# Changing a nanobody against a DUF4412 domain-containing protein

The target was a DUF4412 domain-containing protein from a Bacteroidota bacterium: MQRWWAFVLWSSLTLGSSRAYAQGEVFKAPTRPFEGFIFYKVRFRGPAAESLKENNPPTEMQLYIRGNRFLINEAGGNFPISRLYDPDSDWMYVLDPLYKRAFKYEKYRKKARNYPATYTGDSLQILGLWCYEFVVKKPDEEITYYVNPKYRVDLSLFAGKKRAQAFFLNEGLYGAIPLKMIRKRKDLTIEVVAYIVKAIRLDPRTLKIPKDYEILGYDYRR

The starting binder was a nanobody (VHH): QVQLQESGGGLVQAGSSLRLACAATGSTSGIALMGWYRQAPGKQRGMVAIIGNFQMRIYADSVKGRFTISRDNAKNTVYLQMNSLKPEDTATYYCHAITKVEYGDTYSSEDYWGQGTQVTVSS

Predicted complex (target, then binder):
């Protein structure tokens, strides 16, 4: 009796999760984690975009990654911003090369919510790479991701790392690094599209805080 | 429509230094990356060094510590300082640039190559 009930529930969950099963098929083959860099353009659309653009937000983003070390540069706005994750300390840092300083930062604590990524069945080419379309629906926002399964991080390298923050740290996409993202809110759409993808060996020392930098903490909890 | 002109190649003895230069002309404002590649006879063209507009420098393992890439933004010129040259560094060295291309609602890139300059390192 309980076996039949559990089998029925399993079948219902499987049927209701047919896209999740197809999603697993996209990522089934083992691959080496991506190492190298990806450069993105950022565009703003919708009724709120013109007001936002008056504040000169970043229009470019650059990702450099090797293993569980990454650097994200934001450019084209008023001030360039470099964000580095150091897995040894498990801190995110904002780099200030002018004064040779690195500032620890931590996001606000929020309840964790897992929003599933759903494969739509659609695909397109980005930079000659077949990318598969996944959607994440949140109450106030819908995010569309375009991912190639050969371009992903090894999420196991981030196990137990609480402070790593990046757009590609998403279990629902098995660590796939989006080559295109569309974040759609009521009055604003943000589009992020890769224009360079280069798989290349990086020296891990270029993804560390330089030795002559002063490391400073910011404690926003006080 | 970017043109790349290399200079500075030649024949030198092992242990010597050379400095290659690559001047970019034309529509240079869209250049996202510049770099140097090399090709020895019978081998595929391989990356030597890349420099981006955010001062990230990337080197092949075989040249790290011996070669330095740099950029003069005022001249749109990229340099490769090659120290402690070895016979294994013998190759044609090509300047490379990647430009950002916008069309429609998407982006891509285009590659531009120089004609190459020969570097020969004798033992």
């Amino acid at each position: 009796m309980q076996r039949w009930w559990a089998f029925v529930l399993w079948s219902s969950l499987t049927l209701g999760s047919s896209r999740a099963y197809a999603q697993g098929e996209v990522f089934k083959a083992p691959t080496r984690p991506f190492e190298g860099f990806i450069f993105y353009k950022v565009r703003f659309r919708g009724p709120a975009a013109e007001s936002l653009k008056e504040n000169n937000p970043p229009t470019e983003m650059q990702l450099y990654i090797r293993g569980n070390r990454f650097l994200i540069n934001e450019a084209g706005g008023n001030f360039p911003i470099s964000r580095l994750y150091d897995p040894d300390s498990d801190w995110m840092y904002v780099l200030d090369p002018l004064y040779k300083r690195a500032f620890k930062y931590e996001k606000y604590r929020k309840k964790a919510r897992n929003y599933p990524a759903t494969y739509t069945g659609d695909s397109l080419q980005i930079l000659g790479l077949w990318c598969y379309e996944f959607v994440v629906k949140k109450p106030d926002e819908e995010i569309t991701y375009y991912v190639n399964p050969k371009y992903r991080v090894d999420l196991s390298l981030f196990a137990g790392k609480k402070r790593a923050q990046a757009f590609f740290l998403n279990e629902g996409l098995y660590g796939a690094i989006p080559l295109k993202m569309i974040r759609k809110r009521k009055d604003l759409t943000i589009e992020v599209v890769a224009y360079i993808v280069k798989a290349i060996r990086l020296d891990p020392r270029t993804l560390k805080i330089p030795k002559d930098y002063e490391i400073l903490g910011y404690d926003y909890r006080r | 429509q970017v043109q790349l002109q290399e200079s500075g190649g030649g024949l030198v003895q092992a242990g010597s230094s050379l400095r290659l230069a690559c001047a970019a002309t034309g529509s240079t404002s869209g250049i996202a990356l510049m770099g140097w590649y090399r090709q020895a006879p019978g081998k595929q063209r391989g990356m030597v060094a890349i420099i981006g507009n955010f001062q990230m420098r990337i080197y092949a393992d075989s040249v790290k510590g011996r070669f330095t890439i740099s950029r003069d933004n005022a001249k749109n010129t990229v340099y490769l300082q090659m120290n402690s040259l070895k016979p294994e560094d013998t190759a044609t060295y090509y300047c490379h640039a990647i430009t950002k291309v916008e069309y429609g609602d998407t982006y891509s890139s285009e590659d531009y190559w120089g004609q190459g300059t020969q570097v020969t390192v004798s033992s």

The site lay mainly on the target's β-strands and nearby loops. Target Phe37, Phe39, Tyr195, Ile196 and Ile200 offered a largely hydrophobic surface, accompanied by polar Gln62 and Asn73 and charged Lys41, Arg43 and Glu60.

All structures were predicted, and every outcome came from computed assessment of their interfaces, with nothing measured. Numbering is sequential along each chain and follows no antibody scheme. Each round changed the template, meaning the best binder so far.

## Round 1: Ala32Lys

Binder Ala32, in CDR1, rested against target Tyr195. With lysine there, the design ranked lower. Lys32 added contact with target Phe39 and a salt bridge to Glu60, while binder Tyr107 lost its packing against target Arg43. Binder Lys100 already paired with that glutamate, so crowded positive charge may have offset the gain.

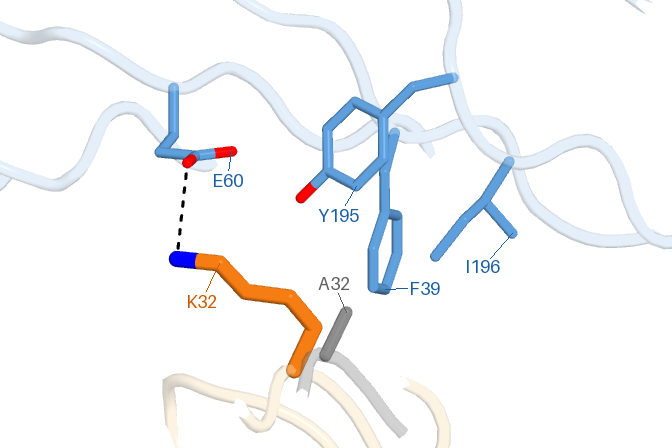
Ala32Lys beside target Phe39, Glu60 and Tyr195, with the old side chain gray, the new one orange and target residues blue. Dashes in these pictures mark polar contacts in a single prediction; the text counts only contacts that most of the models share.

## Round 2: Tyr107Gln

In CDR3, binder Tyr107 lay against target Lys41 and Arg43. The glutamine variant underperformed in silico. Gln107 touched the same residues, so the contacts gave no clear explanation, although a ring may cover these long side chains better.

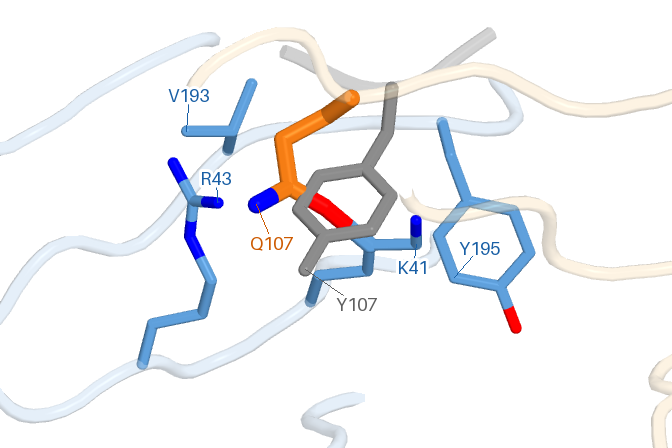
Tyr107Gln with target Lys41, Arg43, Val193 and Tyr195.

## Round 3: Ile98Asp + Ser109Asn

Binder Ile98 touched target Ile196, and its CDR3 neighbour Ser109 hydrogen-bonded to the backbone of target Tyr195. The pair of changes ranked lower. The binder shifted, with Asp98 forming a salt bridge to target Lys198 and Asn109 meeting target Leu127. Placing charge beside a hydrophobic patch was a plausible cause, but neither change was isolated.

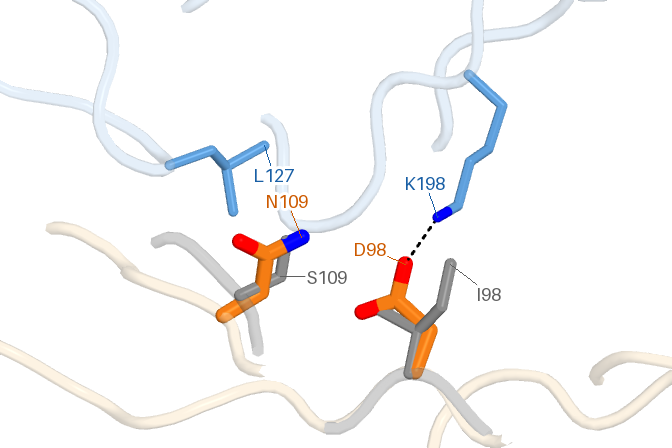
Ile98Asp + Ser109Asn near target Leu127 and Lys198, with the old binder overlaid on the new pose.

## Round 4: Asn53Arg + Ser108Thr

Binder Asn53, in CDR2, hydrogen-bonded to target Gln62, while Ser108 in CDR3 only grazed target Leu127 and Tyr195. This variant ranked far lower and could not be placed reliably on the target. Arginine may have been too long for the short polar contact, though Thr108 could also have contributed.

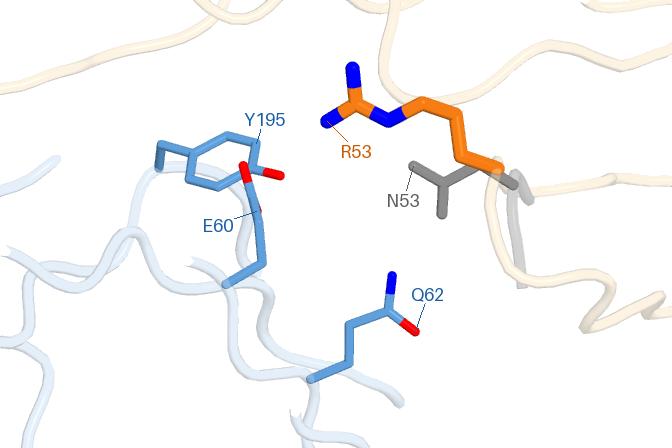
Asn53Arg with target Glu60, Gln62 and Tyr195.

## Round 5: Lys100Leu

Binder Lys100, in CDR3, touched target Tyr195 and formed a salt bridge with Glu60, but also sat near the target's positive Lys41. Leucine outperformed it in silico, giving a new template. Leu100 packed against target Lys41 and Tyr195, and binder Tyr107 gained target Val193. Replacing repulsion with nonpolar contact probably outweighed the lost salt bridge.

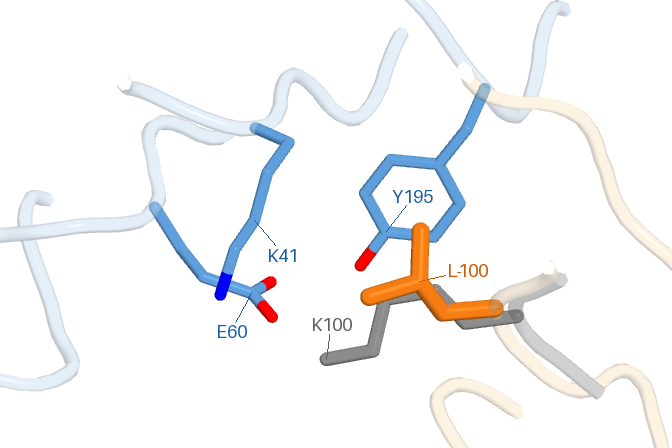
Lys100Leu with target Lys41, Glu60 and Tyr195.

## Round 6: Thr106Ala

Binder Thr106, in CDR3, made only glancing contact with target Val193. The alanine variant ranked far lower. Ala106 had no consistent target contact, a difference too small to explain the drop. Threonine might have supported the loop's shape.

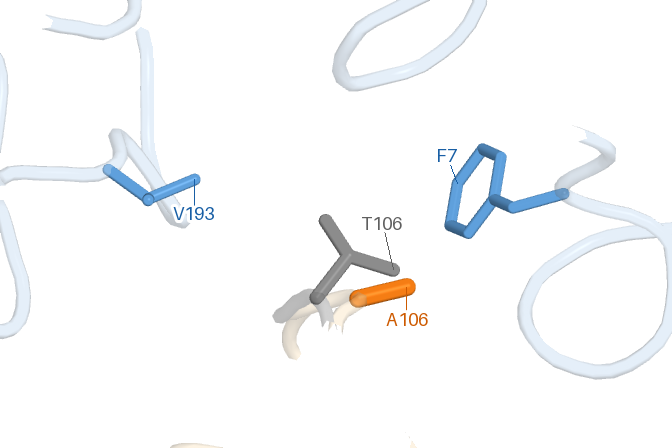
Thr106Ala with target Phe7 and Val193.

## Round 7: Phe54Trp + Tyr107Asp

Binder Phe54, in CDR2, touched target Gln62, Asn73, Glu74, Ala75 and Pro80, while binder Tyr107 covered target Lys41, Arg43 and Val193. The combination underperformed greatly in silico, and no dependable pose emerged. Excess bulk at 54, loss of the ring at 107, or both could have been responsible.

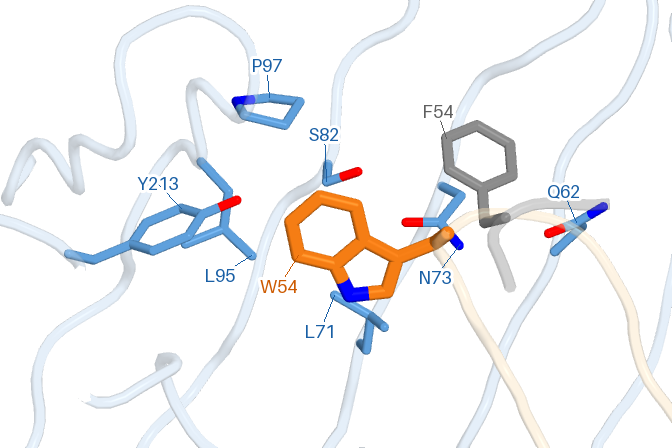
Phe54Trp with target residues including Gln62, Leu71, Asn73 and Ser82.

## Round 8: Phe54Met

Binder Phe54, with its contacts to target Gln62, Asn73, Glu74, Ala75 and Pro80, was next changed alone. Methionine ranked higher and was carried forward. Met54 retained target Asn73, Ala75 and Pro80, while binder Tyr37 lost a hydrogen bond to target Lys198. The contacts did not explain the gain, but a flexible side chain may have fitted this partly polar surface more easily than a rigid ring.

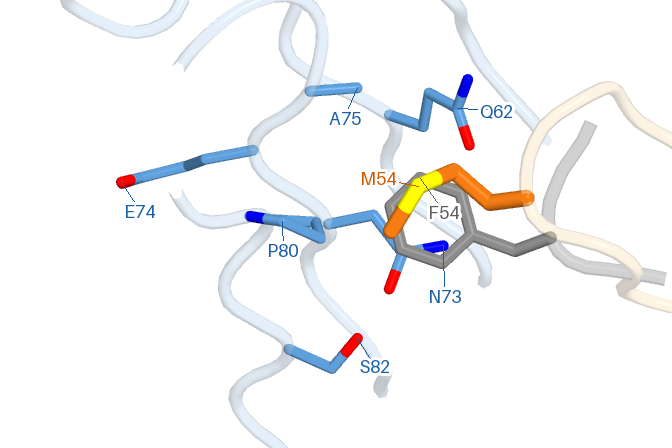
Phe54Met with target Gln62, Asn73, Glu74, Ala75 and Pro80.

## Round 9: Ala32Lys

Binder Ala32 now touched target Phe39 and Tyr195, in a template carrying Leu100 and Met54. Lysine ranked about level with it, and the template was kept. Lys32 again paired with target Glu60, binder Tyr37 regained its bond to target Lys198, and binder Met54 lost target Ala75. The absence of Lys100 may have made the charge more tolerable than in round 1, although position 54 also differed.

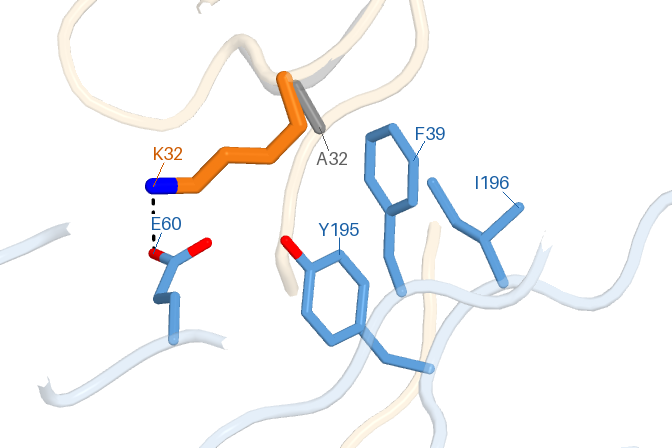
Ala32Lys with target Phe39, Glu60, Tyr195 and Ile196.

## Round 10: Ser109Arg

Binder Ser109 lay against target Tyr195 and hydrogen-bonded to its backbone. Arginine sent the design far lower in the ranking. The hydrogen bond survived, but the pose moved and binder Leu33 lost target Ile196. The long, charged side chain probably could not fit without displacing the binder.

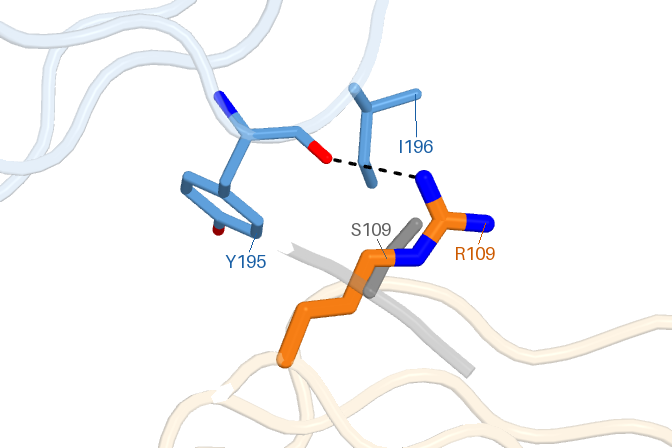
Ser109Arg with target Tyr195 and Ile196.

## Round 11: Ile58Thr

In CDR2, binder Ile58 nestled against target Phe37, Ile200 and Leu202. Threonine underperformed by a wide margin in silico. Thr58 reached only target Ile200, suggesting that a smaller, more polar residue left this hydrophobic patch poorly covered.

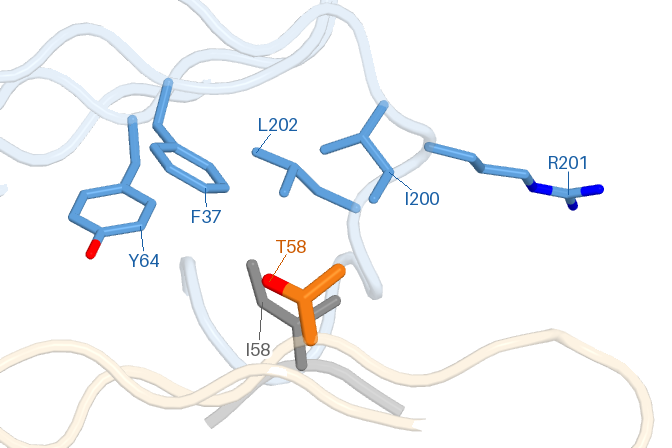
Ile58Thr with target Phe37, Ile200 and Leu202.

## Round 12: Ala32Asn

The methyl group of binder Ala32 sat by target Phe39 and Tyr195. With asparagine, the design ranked far lower. Asn32 touched and hydrogen-bonded to target Tyr195 but lost Phe39, and binder Leu33 lost target Ile196. The new bond apparently did not repay the disturbed hydrophobic packing.

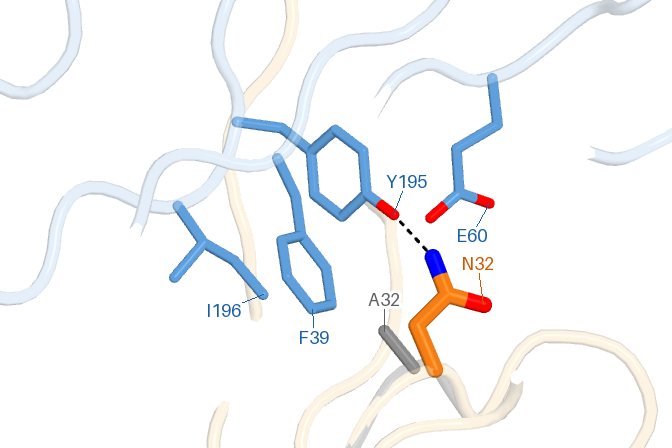
Ala32Asn with target Phe39, Glu60, Tyr195 and Ile196.

## Round 13: Leu33Ile + Ser109Asn

Binder Leu33, in CDR1, contacted target Phe37, Phe39 and Ile196, while binder Ser109 touched target Tyr195 and bonded to its backbone. Together the changes outperformed the template in silico, and both were adopted.

Ile33 kept the same partners, and Asn109 kept the backbone bond while packing against target Ile196. Binder Ile50 gained target Phe37, whereas binder Met47 lost target Ile200. A closer fit to the hydrophobic surface seemed likely, but neither change could be credited alone. Asn109 had also appeared in round 3, which cast suspicion on Asp98 there, albeit in a different template.

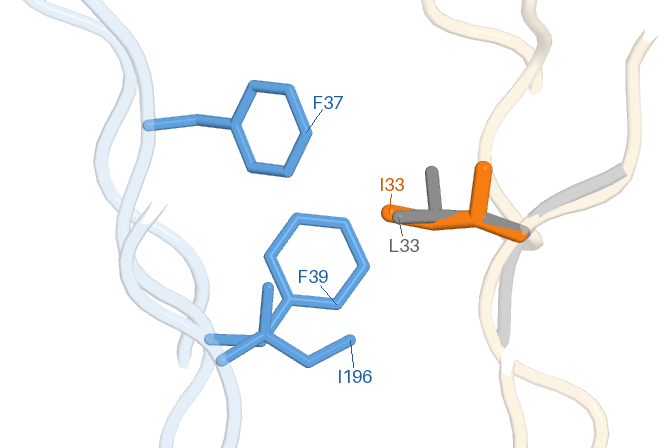
Leu33Ile with target Phe37, Phe39 and Ile196.

## Round 14: Met54Gln + Ile58Tyr

Binder Met54 now touched target Gln62, Asn73, Ala75 and Pro80, and binder Ile58 met target Phe37, Ile200 and Leu202. The double change ranked far lower. Gln54 retained only target Gln62 and Ala75. Tyr58 added target Tyr64, but binder Met56 lost target Thr206. Reduced packing at 54 or crowding at 58 may have caused the drop.

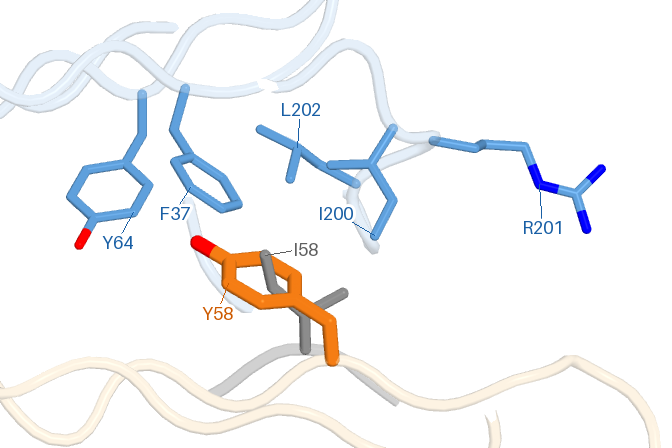
Ile58Tyr with target Phe37, Tyr64, Ile200 and Leu202.

## Round 15: Ala32Ile + Tyr107Ile

Binder Ala32 contacted target Phe39 and Tyr195. Binder Tyr107 covered target Lys41, Arg43 and Val193, also hydrogen-bonding to Arg43. The two isoleucines underperformed in silico. Both kept their packing partners and Ile107 added target Tyr195, but the hydrogen bond disappeared and binder Met54 lost target Pro80. These losses may have outweighed the gains, which included salt bridges from binder Glu102 to target Lys41 and Arg43. Each change's share remained unknown.

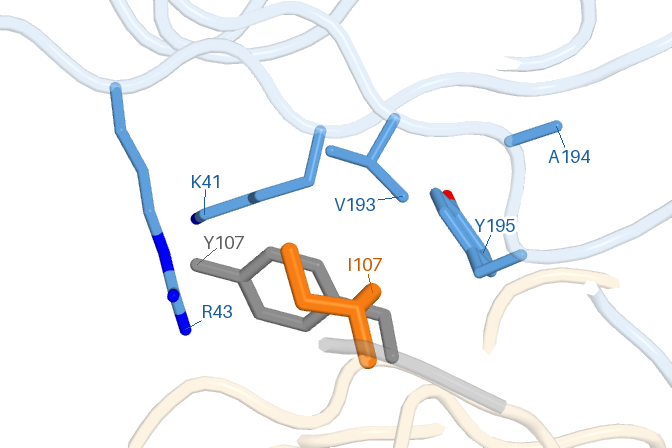
Tyr107Ile with target Lys41, Arg43, Val193 and Tyr195.

## Round 16: Met56Asn + Ile98Trp

Binder Met56, in CDR2, reached target Tyr64 and the helical Thr206 and Leu207, while binder Ile98 touched target Ile196. The variant ranked far lower, and its position on the target was uncertain. Asparagine could have sacrificed nonpolar reach, tryptophan could have been too bulky, or both.

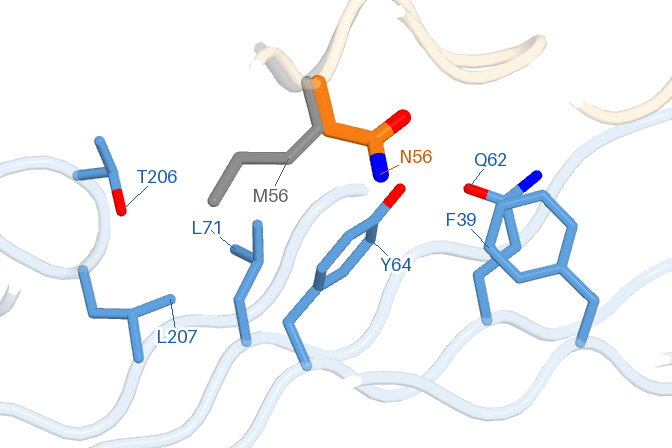
Met56Asn near target Tyr64, Thr206 and Leu207, with the variant overlaid on the earlier design's pose.

## Round 17: Leu100Met + Asn109Leu

Binder Leu100 lay against target Lys41 and Tyr195, while binder Asn109 bonded to the target's Tyr195 backbone and touched Ile196. This pair underperformed heavily in silico. Met100 kept the same partners, and Leu109 touched target Tyr195 and Ile196 without the hydrogen bond. Binder Ile98 lost target Ile196, and binder Tyr107 lost packing with target Arg43 and Val193. Removing a polar anchor may have unsettled CDR3, though Met100 could not be excluded as a cause.

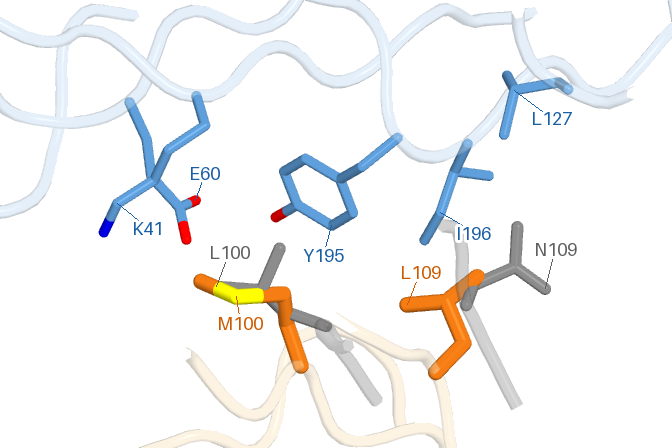
Leu100Met + Asn109Leu with target Lys41, Glu60, Leu127, Tyr195 and Ile196.

## The final design and what the predictions favored

The best design came from round 13 and carried Leu33Ile + Phe54Met + Lys100Leu + Ser109Asn. It ranked far higher than the start, and its interface was confidently predicted.

Final sequence: QVQLQESGGGLVQAGSSLRLACAATGSTSGIAIMGWYRQAPGKQRGMVAIIGNMQMRIYADSVKGRFTISRDNAKNTVYLQMNSLKPEDTATYYCHAITLVEYGDTYSNEDYWGQGTQVTVSS

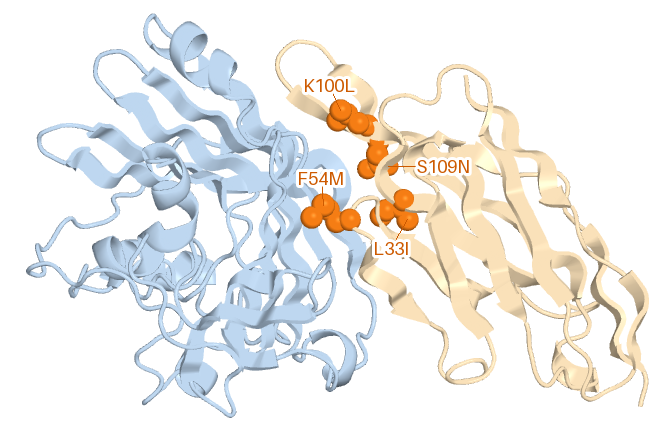
The final complex, with the target pale blue, the binder pale orange and side chains differing from the start as orange spheres.

The predictions favored medium-sized nonpolar side chains across much of the interface. Binder Ile33, Ile58 and Ile98 covered the target's hydrophobic surface around Phe37 and Ile196, flexible methionines served at 54 and 56, and leucine at 100 suited the neighbourhood of target Lys41. Small alanine sufficed at binder position 32.

The favored design also kept particular polar contacts: binder Asn53 with target Gln62, aromatic Tyr107 with target Arg43, and compact Asn109 with the backbone of target Tyr195. Binder Thr106 was preferred to alanine despite scant contact.

The predictions argued against lysine at binder position 100, arginine at 109, asparagine at 32, threonine at 58 and loss of the ring at 107. Larger aromatics at 54, 58 and 98 also fared poorly, though only paired changes tested them. An added salt bridge or hydrogen bond did not raise the ranking in the rounds where it came at the cost of existing packing.